# Fitting a nanobody to a thioredoxin-like protein

Let us begin with a tryptophan. It sat on a loop of our target, a thioredoxin-like fold domain-containing protein from Clostridium tyrobutyricum, and our binder, a 118-residue nanobody, gathered its rings around it. Every structure and outcome I describe was computed rather than measured.

Here is the target: MSDNMKPVHMFVTSWCPYCKQALSWMKELRTEDPKYTDVDIKIIDEERQPEIAKKYDYYYVPTYFVGDTKIHEGVPTKEIVKKVFDDSLK

And here is the starting nanobody: QVQLVESGGGLVQAGGSLRLSCAASGSISSTNFTGWYRQAPGKQRDFLAVIFSDGSLLYADSVKGRFTISRDNAKNTAYLQMNSLKVEDTAVYYCAAFDMRRPPKPYWGQGTQVTVSS

Modelled complex:
């Protein structure tokens, strides 16, 4: 049941190509394994929503939090994005 | 600190080509990425293409197959070859670079206007 899923926050900027790459991998992973479509990832653009972003302890984008835990900050890999999905479903 | 200057813009007929250049004041190969963006009037700045420090590439779907990004480290310059231009490609084109040893915002050029006429 989706009641067990941890909330996921992803912090981005509109200019960041690493953020674009991470978003592309999220789409790929959802296509490859449909269970990942159940994971709601809240995407926060730090320049558009700075008041939300300042509540989280990070410096580089993209950054992923699953619940209160920072899973990744900075240059992403597809494996890291998969870990974010998997950690949310645990 | 990196300073960037774009050049190569201008007026071109639809179907034509332009090559944009982005001359950098610092070593372009030492940045995490160098990329091209564009902004049409009243729109947000859109990502087009990037070359990462390891040489890997990423293109926006709207330009894939028509635009090619490249880099000449000896000339400290990045390029955007734009082929099969469409009226929709009319915008100010910006290059950007990012160096993680600096504040977490990219360095932007001043922009170069590209106008595609039918």

Numbering runs sequentially along each chain, without an antibody scheme. That tryptophan, Trp15, met the binder's Phe33, Tyr37, Phe98, Pro106 and Trp108. Nearby, a target helix offered Pro17, Tyr18, Lys20 and Gln21, mostly to the binding loops CDR1 and CDR2, while CDR3 reached the target's loop residues Tyr59, Tyr60 and Val75. Each trial mutated the running best, initially this starting design.

## Phe33Tyr, Val50Ile and Pro104Asp

Together, Phe33Tyr, Val50Ile and Pro104Asp likely disfavored complex formation, and they were dropped. Binder Phe33 had rested against the target's Trp15 and Pro17, Val50 against Pro17, and Pro104 against Tyr59 and Tyr60. Added bulk or charge may have suited those rings poorly, but the variant could not be placed reliably.

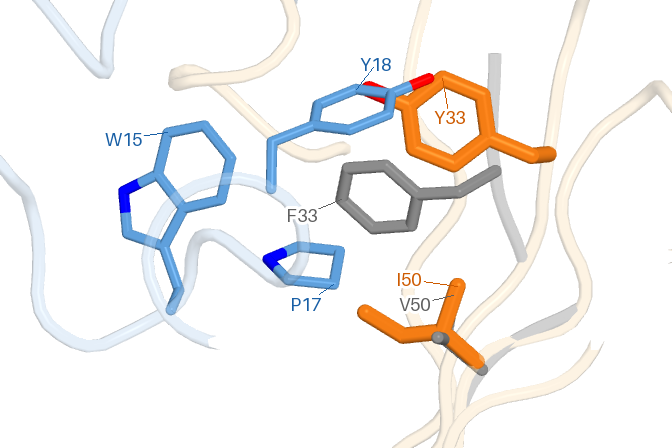
Phe33Tyr and Val50Ile are laid onto the earlier pose, with old side chains gray, new ones orange, and target Trp15, Pro17 and Tyr18 blue. In every panel, a dashed line is a polar contact in that particular model; the discussion ignores those that don't recur across predictions.

## Val50Thr

For the binder carrying Val50Thr, predicted association was disfavored relative to the running best, so valine stayed. Threonine swaps a methyl for a hydroxyl, perhaps a poorer neighbor for target Pro17 in this background, though no dependable pose emerged to tell us.

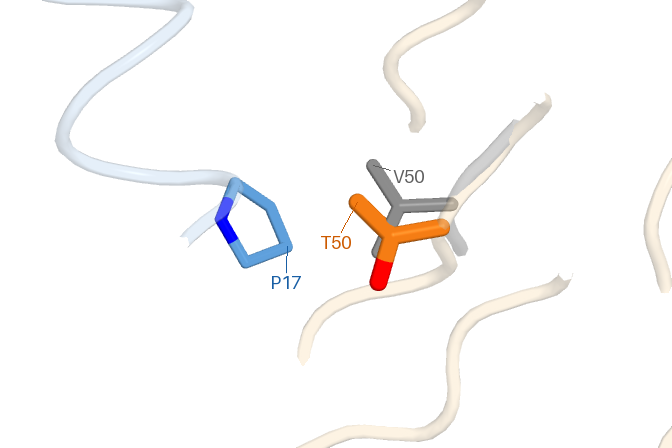
Val50Thr appears beside target Pro17.

## Met100Phe

Predicted affinity after Met100Phe stood about level with that of the running best, and methionine remained. Either hydrophobic side chain covered the target's Tyr60 and Val75. The backbone hydrogen bond from position 100 to Tyr60 disappeared, while binder Gln44 gained a hydrogen bond to target Arg48, possibly an even trade.

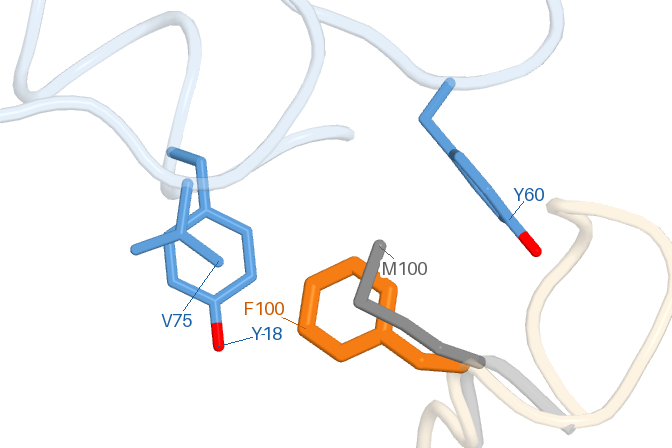
Met100Phe appears with target Tyr18, Tyr60 and Val75.

## Pro103Ser, Pro104Asn and Lys105His

With Pro103Ser, Pro104Asn and Lys105His, modelled binding improved, giving us a new running best. Binder Asn104 kept proline's packing against the target's Tyr59 and Tyr60 and added a hydrogen bond to the Tyr59 backbone. Positions 103 and 105 only grazed the target, before and after. That bond was a plausible cause, although the mutations came together.

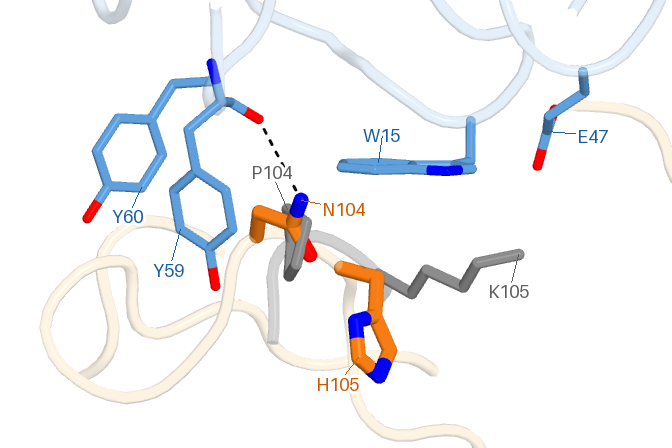
Pro104Asn and Lys105His appear with target Trp15, Glu47, Tyr59 and Tyr60.

## Leu58Glu, Phe98Leu and Ser103Pro

Once Leu58Glu, Phe98Leu and Ser103Pro were introduced, binding was expected to decrease sharply, and the running best stood. Binder Leu58 had leaned on target Pro17, and binder Phe98 on Trp15 and Tyr18. A charge beside the nonpolar proline may have been costly, but the variant's position was too uncertain to judge.

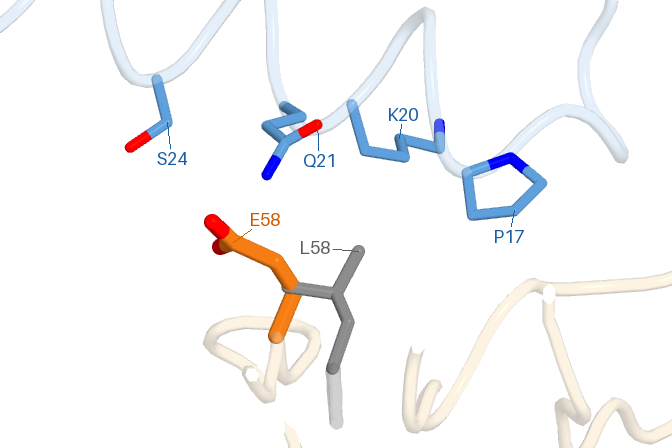
Leu58Glu appears with target Pro17, Lys20, Gln21 and Ser24.

## Thr34Val, Val50Thr and Phe98Leu

The Thr34Val, Val50Thr and Phe98Leu mutant was predicted to bind more avidly, and it became the running best. Binder position 34 made no lasting target contact either way, Thr50 still met Pro17, and Leu98 merely brushed Trp15 and Tyr18, where phenylalanine had packed. These contacts did not explain the gain. Recall that Val50Thr alone had lost ground: its companions apparently offset or altered its effect.

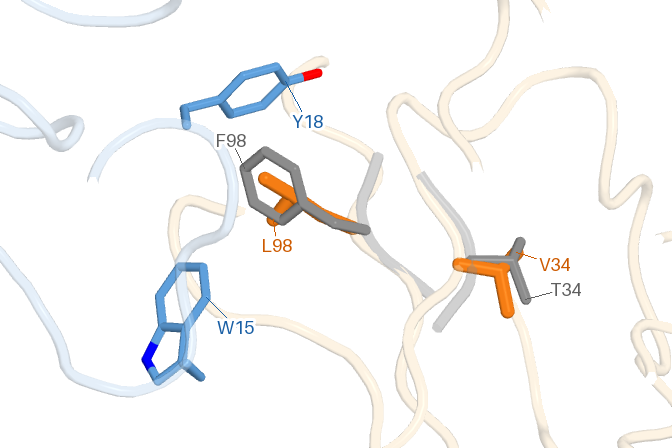
Phe98Leu and Thr34Val appear with target Trp15 and Tyr18.

## Thr50Val, Met100Pro and Asn104Arg

Thr50Val, Met100Pro and Asn104Arg likely disfavored complex formation strongly, and were discarded. Binder Val50 still met target Pro17, but Leu58 lost it, and Pro100 gave up both target Val75 and the hydrogen bond to Tyr60. Arg104 kept the bond to the target's Tyr59 backbone and formed a salt bridge with Glu46, yet stopped packing against Tyr59 and Tyr60. The new charge pair apparently could not repay those losses.

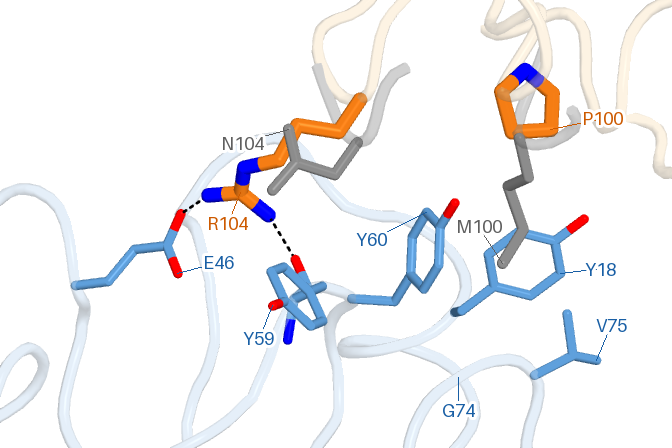
Asn104Arg and Met100Pro appear with target residues including Glu46, Tyr59, Tyr60 and Val75.

## Phe52Gln

Computed affinity after Phe52Gln stood far below that of the running best, so phenylalanine stayed. Its ring had spanned the target's Pro17, Tyr18 and Gln21, whereas glutamine offered only a hydrogen bond to Tyr18. The binder shifted: Phe47, Leu58 and Leu98 found new packing, but Phe33 left target Trp15 and Pro17, and Tyr37 stopped packing against Trp15. This lone mutation suggested that the ring helped seat the whole nanobody.

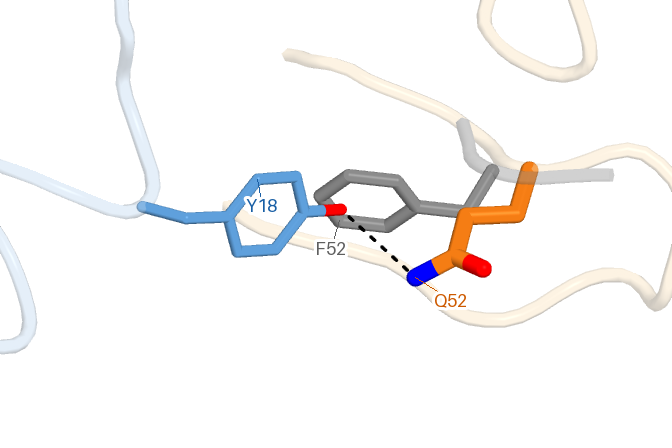
Phe52Gln appears beside target Tyr18, with the old binder laid onto the new pose.

## Thr31Leu

With Thr31Leu, predicted binding improved, and the mutation joined the running best. Neither side chain touched the target steadily, so contacts gave us no explanation. An indirect effect on the shape of CDR1 was one possibility.

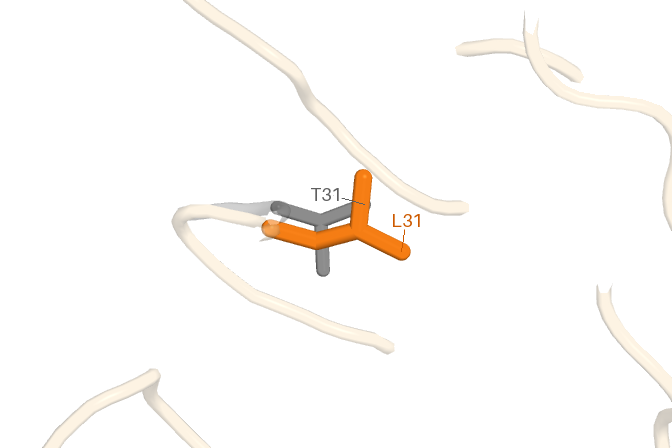
Thr31Leu appears with no target residue close enough to draw.

## Phe33Tyr, Phe52Pro and Pro106Tyr

Once Phe33Tyr, Phe52Pro and Pro106Tyr were in place, binding was expected to fall steeply, and none was kept. Binder Phe33 and Phe52 had shared the target's Pro17 and Tyr18, while Pro106 lay against Trp15. Uncovering the helix or crowding the tryptophan might explain it, though no trustworthy arrangement was found.

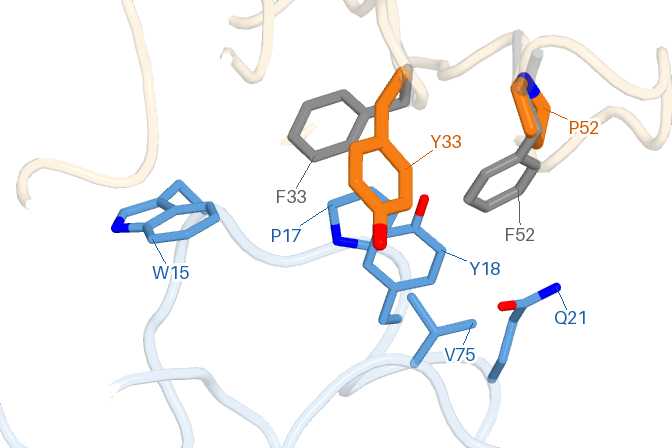
Phe33Tyr and Phe52Pro are laid onto the earlier pose near target Trp15, Pro17, Tyr18 and Gln21.

## Phe33Leu, Phe52Ser and Leu58Tyr

The Phe33Leu, Phe52Ser and Leu58Tyr mutant was predicted to bind far less avidly, and was set aside. Binder Leu33 retained only target Tyr18, Ser52 held no steady contact, and Tyr58 met Pro17 and Gln21. The nanobody moved, gaining packing elsewhere but losing its backbone hydrogen bonds to target Tyr18 and Tyr60. The smaller side chains at 33 and 52 perhaps could not hold the original orientation.

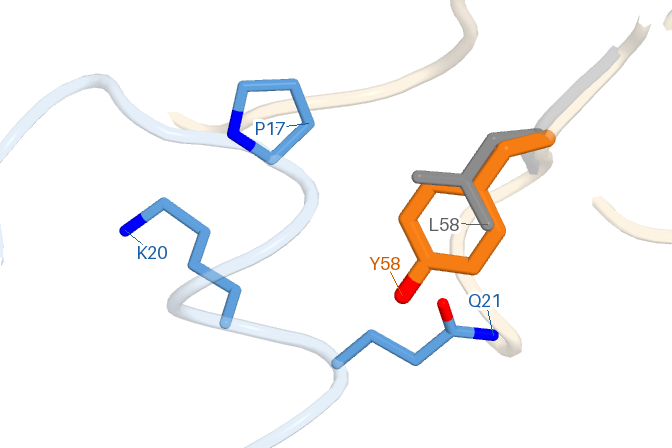
Leu58Tyr appears with target Pro17, Lys20 and Gln21, the old binder laid onto the new pose.

## Asn32His, Leu58Lys and Pro106Ile

Asn32His, Leu58Lys and Pro106Ile likely hindered complex formation severely, leaving the running best unchanged. Binder Asn32 had engaged target Tyr18, Leu58 had met Pro17 and Lys20, and Pro106 had touched Trp15. The new lysine may have repelled Lys20, but without a credible pose that remained a guess.

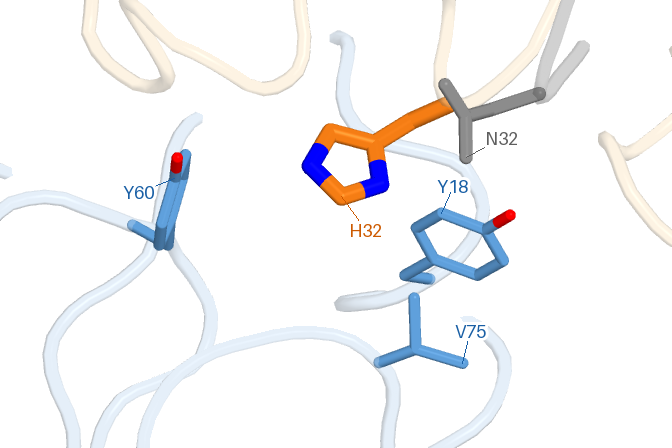
Asn32His appears with target Tyr18, Tyr60 and Val75.

## Phe52Leu, Ser103Ile and Pro106Arg

For the binder carrying Phe52Leu, Ser103Ile and Pro106Arg, modelled association was heavily disfavored, and the running best stayed. The variant's placement was unresolved. Binder Ser103 had hardly touched the target, so I suspect the loss of a flat ring against the target helix, or a long, charged side chain beside Trp15.

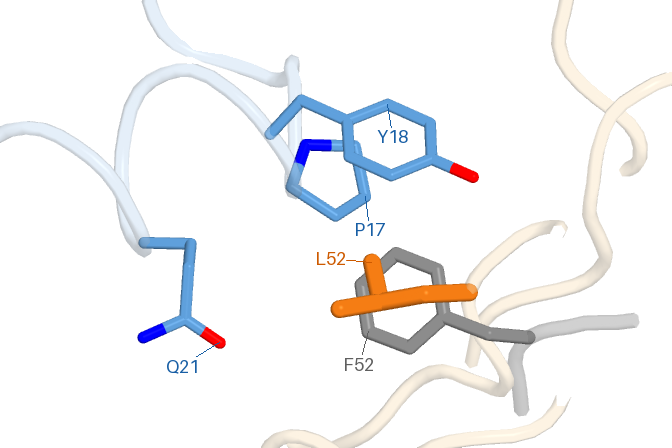
Phe52Leu appears with target Pro17, Tyr18 and Gln21.

## Thr50Asn, Phe52Ile and Leu58Phe

Predicted affinity after Thr50Asn, Phe52Ile and Leu58Phe stood far below that of the running best, which remained. Notice that the replaced residues had all converged on target Pro17. Reshaping them together may have spoiled that fit, although the new contacts could not be established.

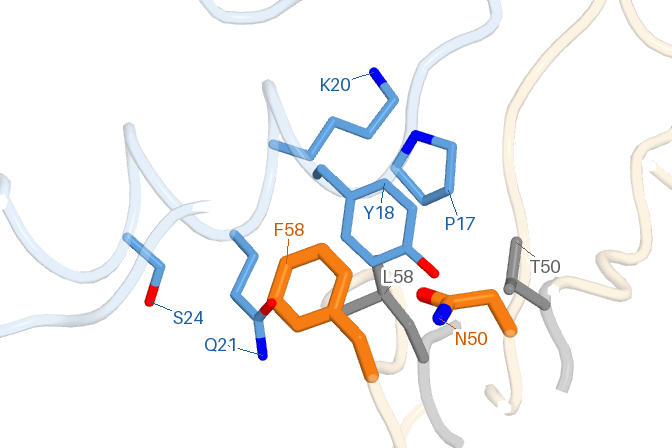
Leu58Phe and Thr50Asn appear with target Pro17, Tyr18, Lys20, Gln21 and Ser24.

## Thr50Met, Leu58Trp and Ser103Gly

With Thr50Met, Leu58Trp and Ser103Gly, computed binding weakened greatly, and the variant was dropped. No convincing complex emerged. Larger side chains may have crowded target Pro17, where binder Thr50 and Leu58 had rested, and glycine may have loosened CDR3.

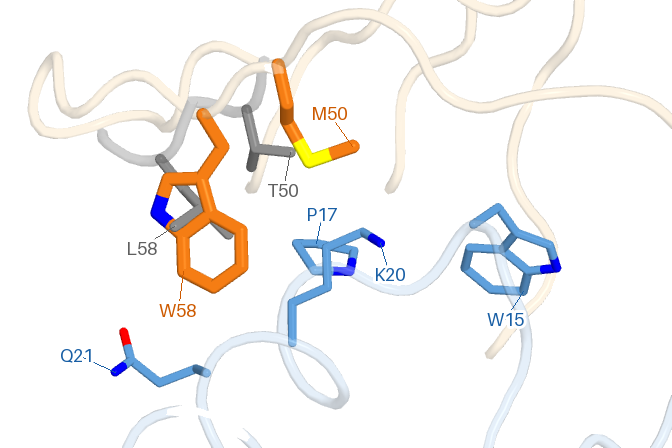
Leu58Trp and Thr50Met appear with target Trp15, Pro17, Lys20 and Gln21.

## Phe33Leu, Phe52Trp and Leu58Ile

Once Phe33Leu, Phe52Trp and Leu58Ile were combined, binding was expected to drop far below that of the running best, which stood. All three binder positions had bordered target Pro17, and all stayed hydrophobic, yet the variant had no reliable placement. Shape seemed to matter as well as greasiness.

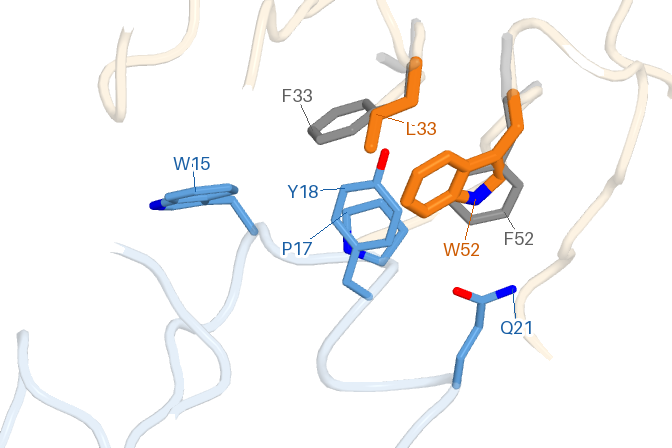
Phe52Trp and Phe33Leu are laid onto the earlier pose with target Trp15, Pro17, Tyr18 and Gln21.

## Met100Asp, Ser103Ile and Asn104Gly

The Met100Asp, Ser103Ile and Asn104Gly mutant was predicted to bind much less avidly, and went no further. Binder Asp100 let go of target Tyr60 and Val75, Ile103 only skimmed Tyr60, and Gly104 lost the tyrosine packing and the bond to Tyr59. A short acid and a missing side chain probably left CDR3 little to grip with.

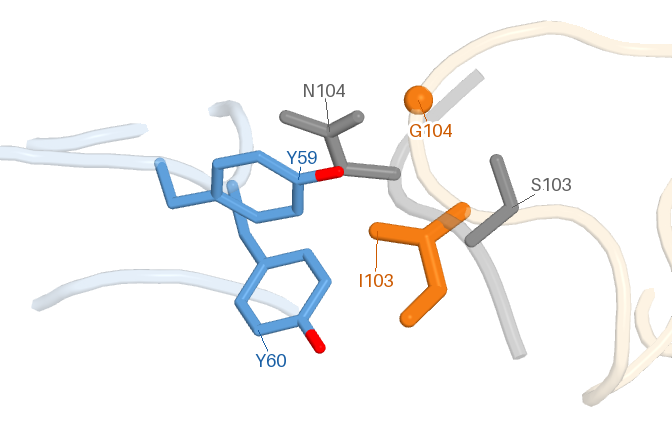
Asn104Gly and Ser103Ile appear with target Tyr59 and Tyr60.

## Asn32Asp, Met100Leu and Asn104Ser

Asn32Asp, Met100Leu and Asn104Ser gave a mutant expected to bind far less avidly, and it was not kept. Binder Asp32 retained its backbone bond to target Tyr18 but lost the packing. Leu100 and Ser104 met only target Tyr60, without their predecessors' hydrogen bonds. Even these modest swaps seemed to cost too much reach.

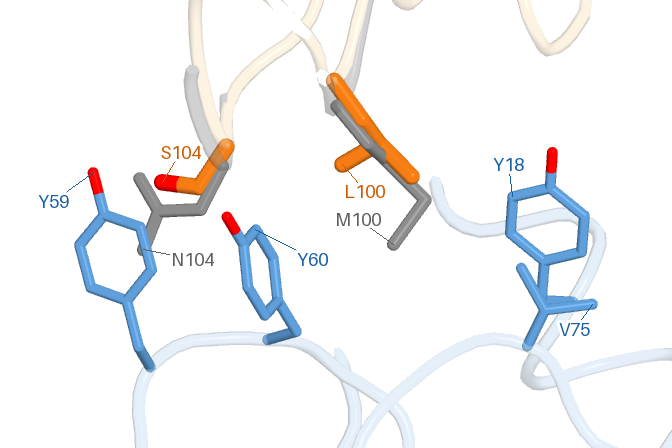
Asn104Ser and Met100Leu appear with target Tyr18, Tyr59, Tyr60 and Val75.

## Thr31Leu, Thr34Val, Val50Thr, Phe98Leu, Pro103Ser, Pro104Asn and Lys105His

The overall best design carried these seven mutations. It was predicted to bind far better than the start, with a confidently modelled interface.

Here is its sequence: QVQLVESGGGLVQAGGSLRLSCAASGSISSLNFVGWYRQAPGKQRDFLATIFSDGSLLYADSVKGRFTISRDNAKNTAYLQMNSLKVEDTAVYYCAALDMRRSNHPYWGQGTQVTVSS

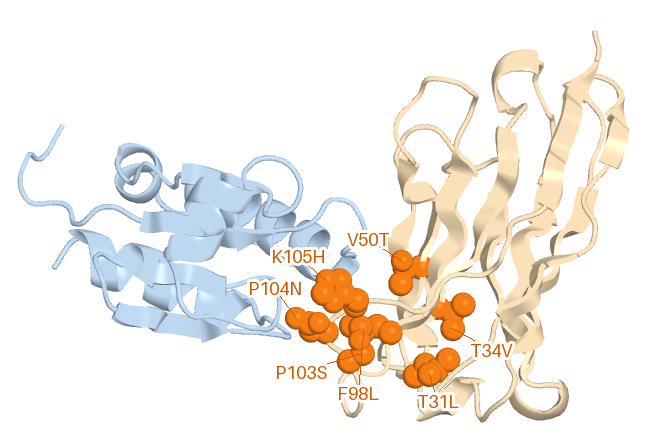
The whole final complex shows the target pale blue, the binder pale orange, and side chains that differ from the start as orange spheres.

So what did this target want? The predictions favored binder Phe52 and Phe33 against the target's Pro17 and Tyr18, flanked by Asn32, Leu58 and a compact residue at 50. Around target Trp15 they favored keeping Pro106, alongside the untested framework rings Tyr37 and Trp108. At the target's Tyr59, Tyr60 and Val75, they favored a far-reaching hydrophobic side chain at binder position 100, methionine or phenylalanine, and an asparagine at 104 that both packed and hydrogen-bonded. They also favored Leu31, away from direct contact.

The predictions went against replacing Phe52, and against combinations that added bulk or charge around target Pro17 and Trp15 or traded CDR3 packing for a salt bridge. Most of those mutations came in groups, so the clearest lesson to take home is their preference for that flat, nonpolar ring at binder position 52.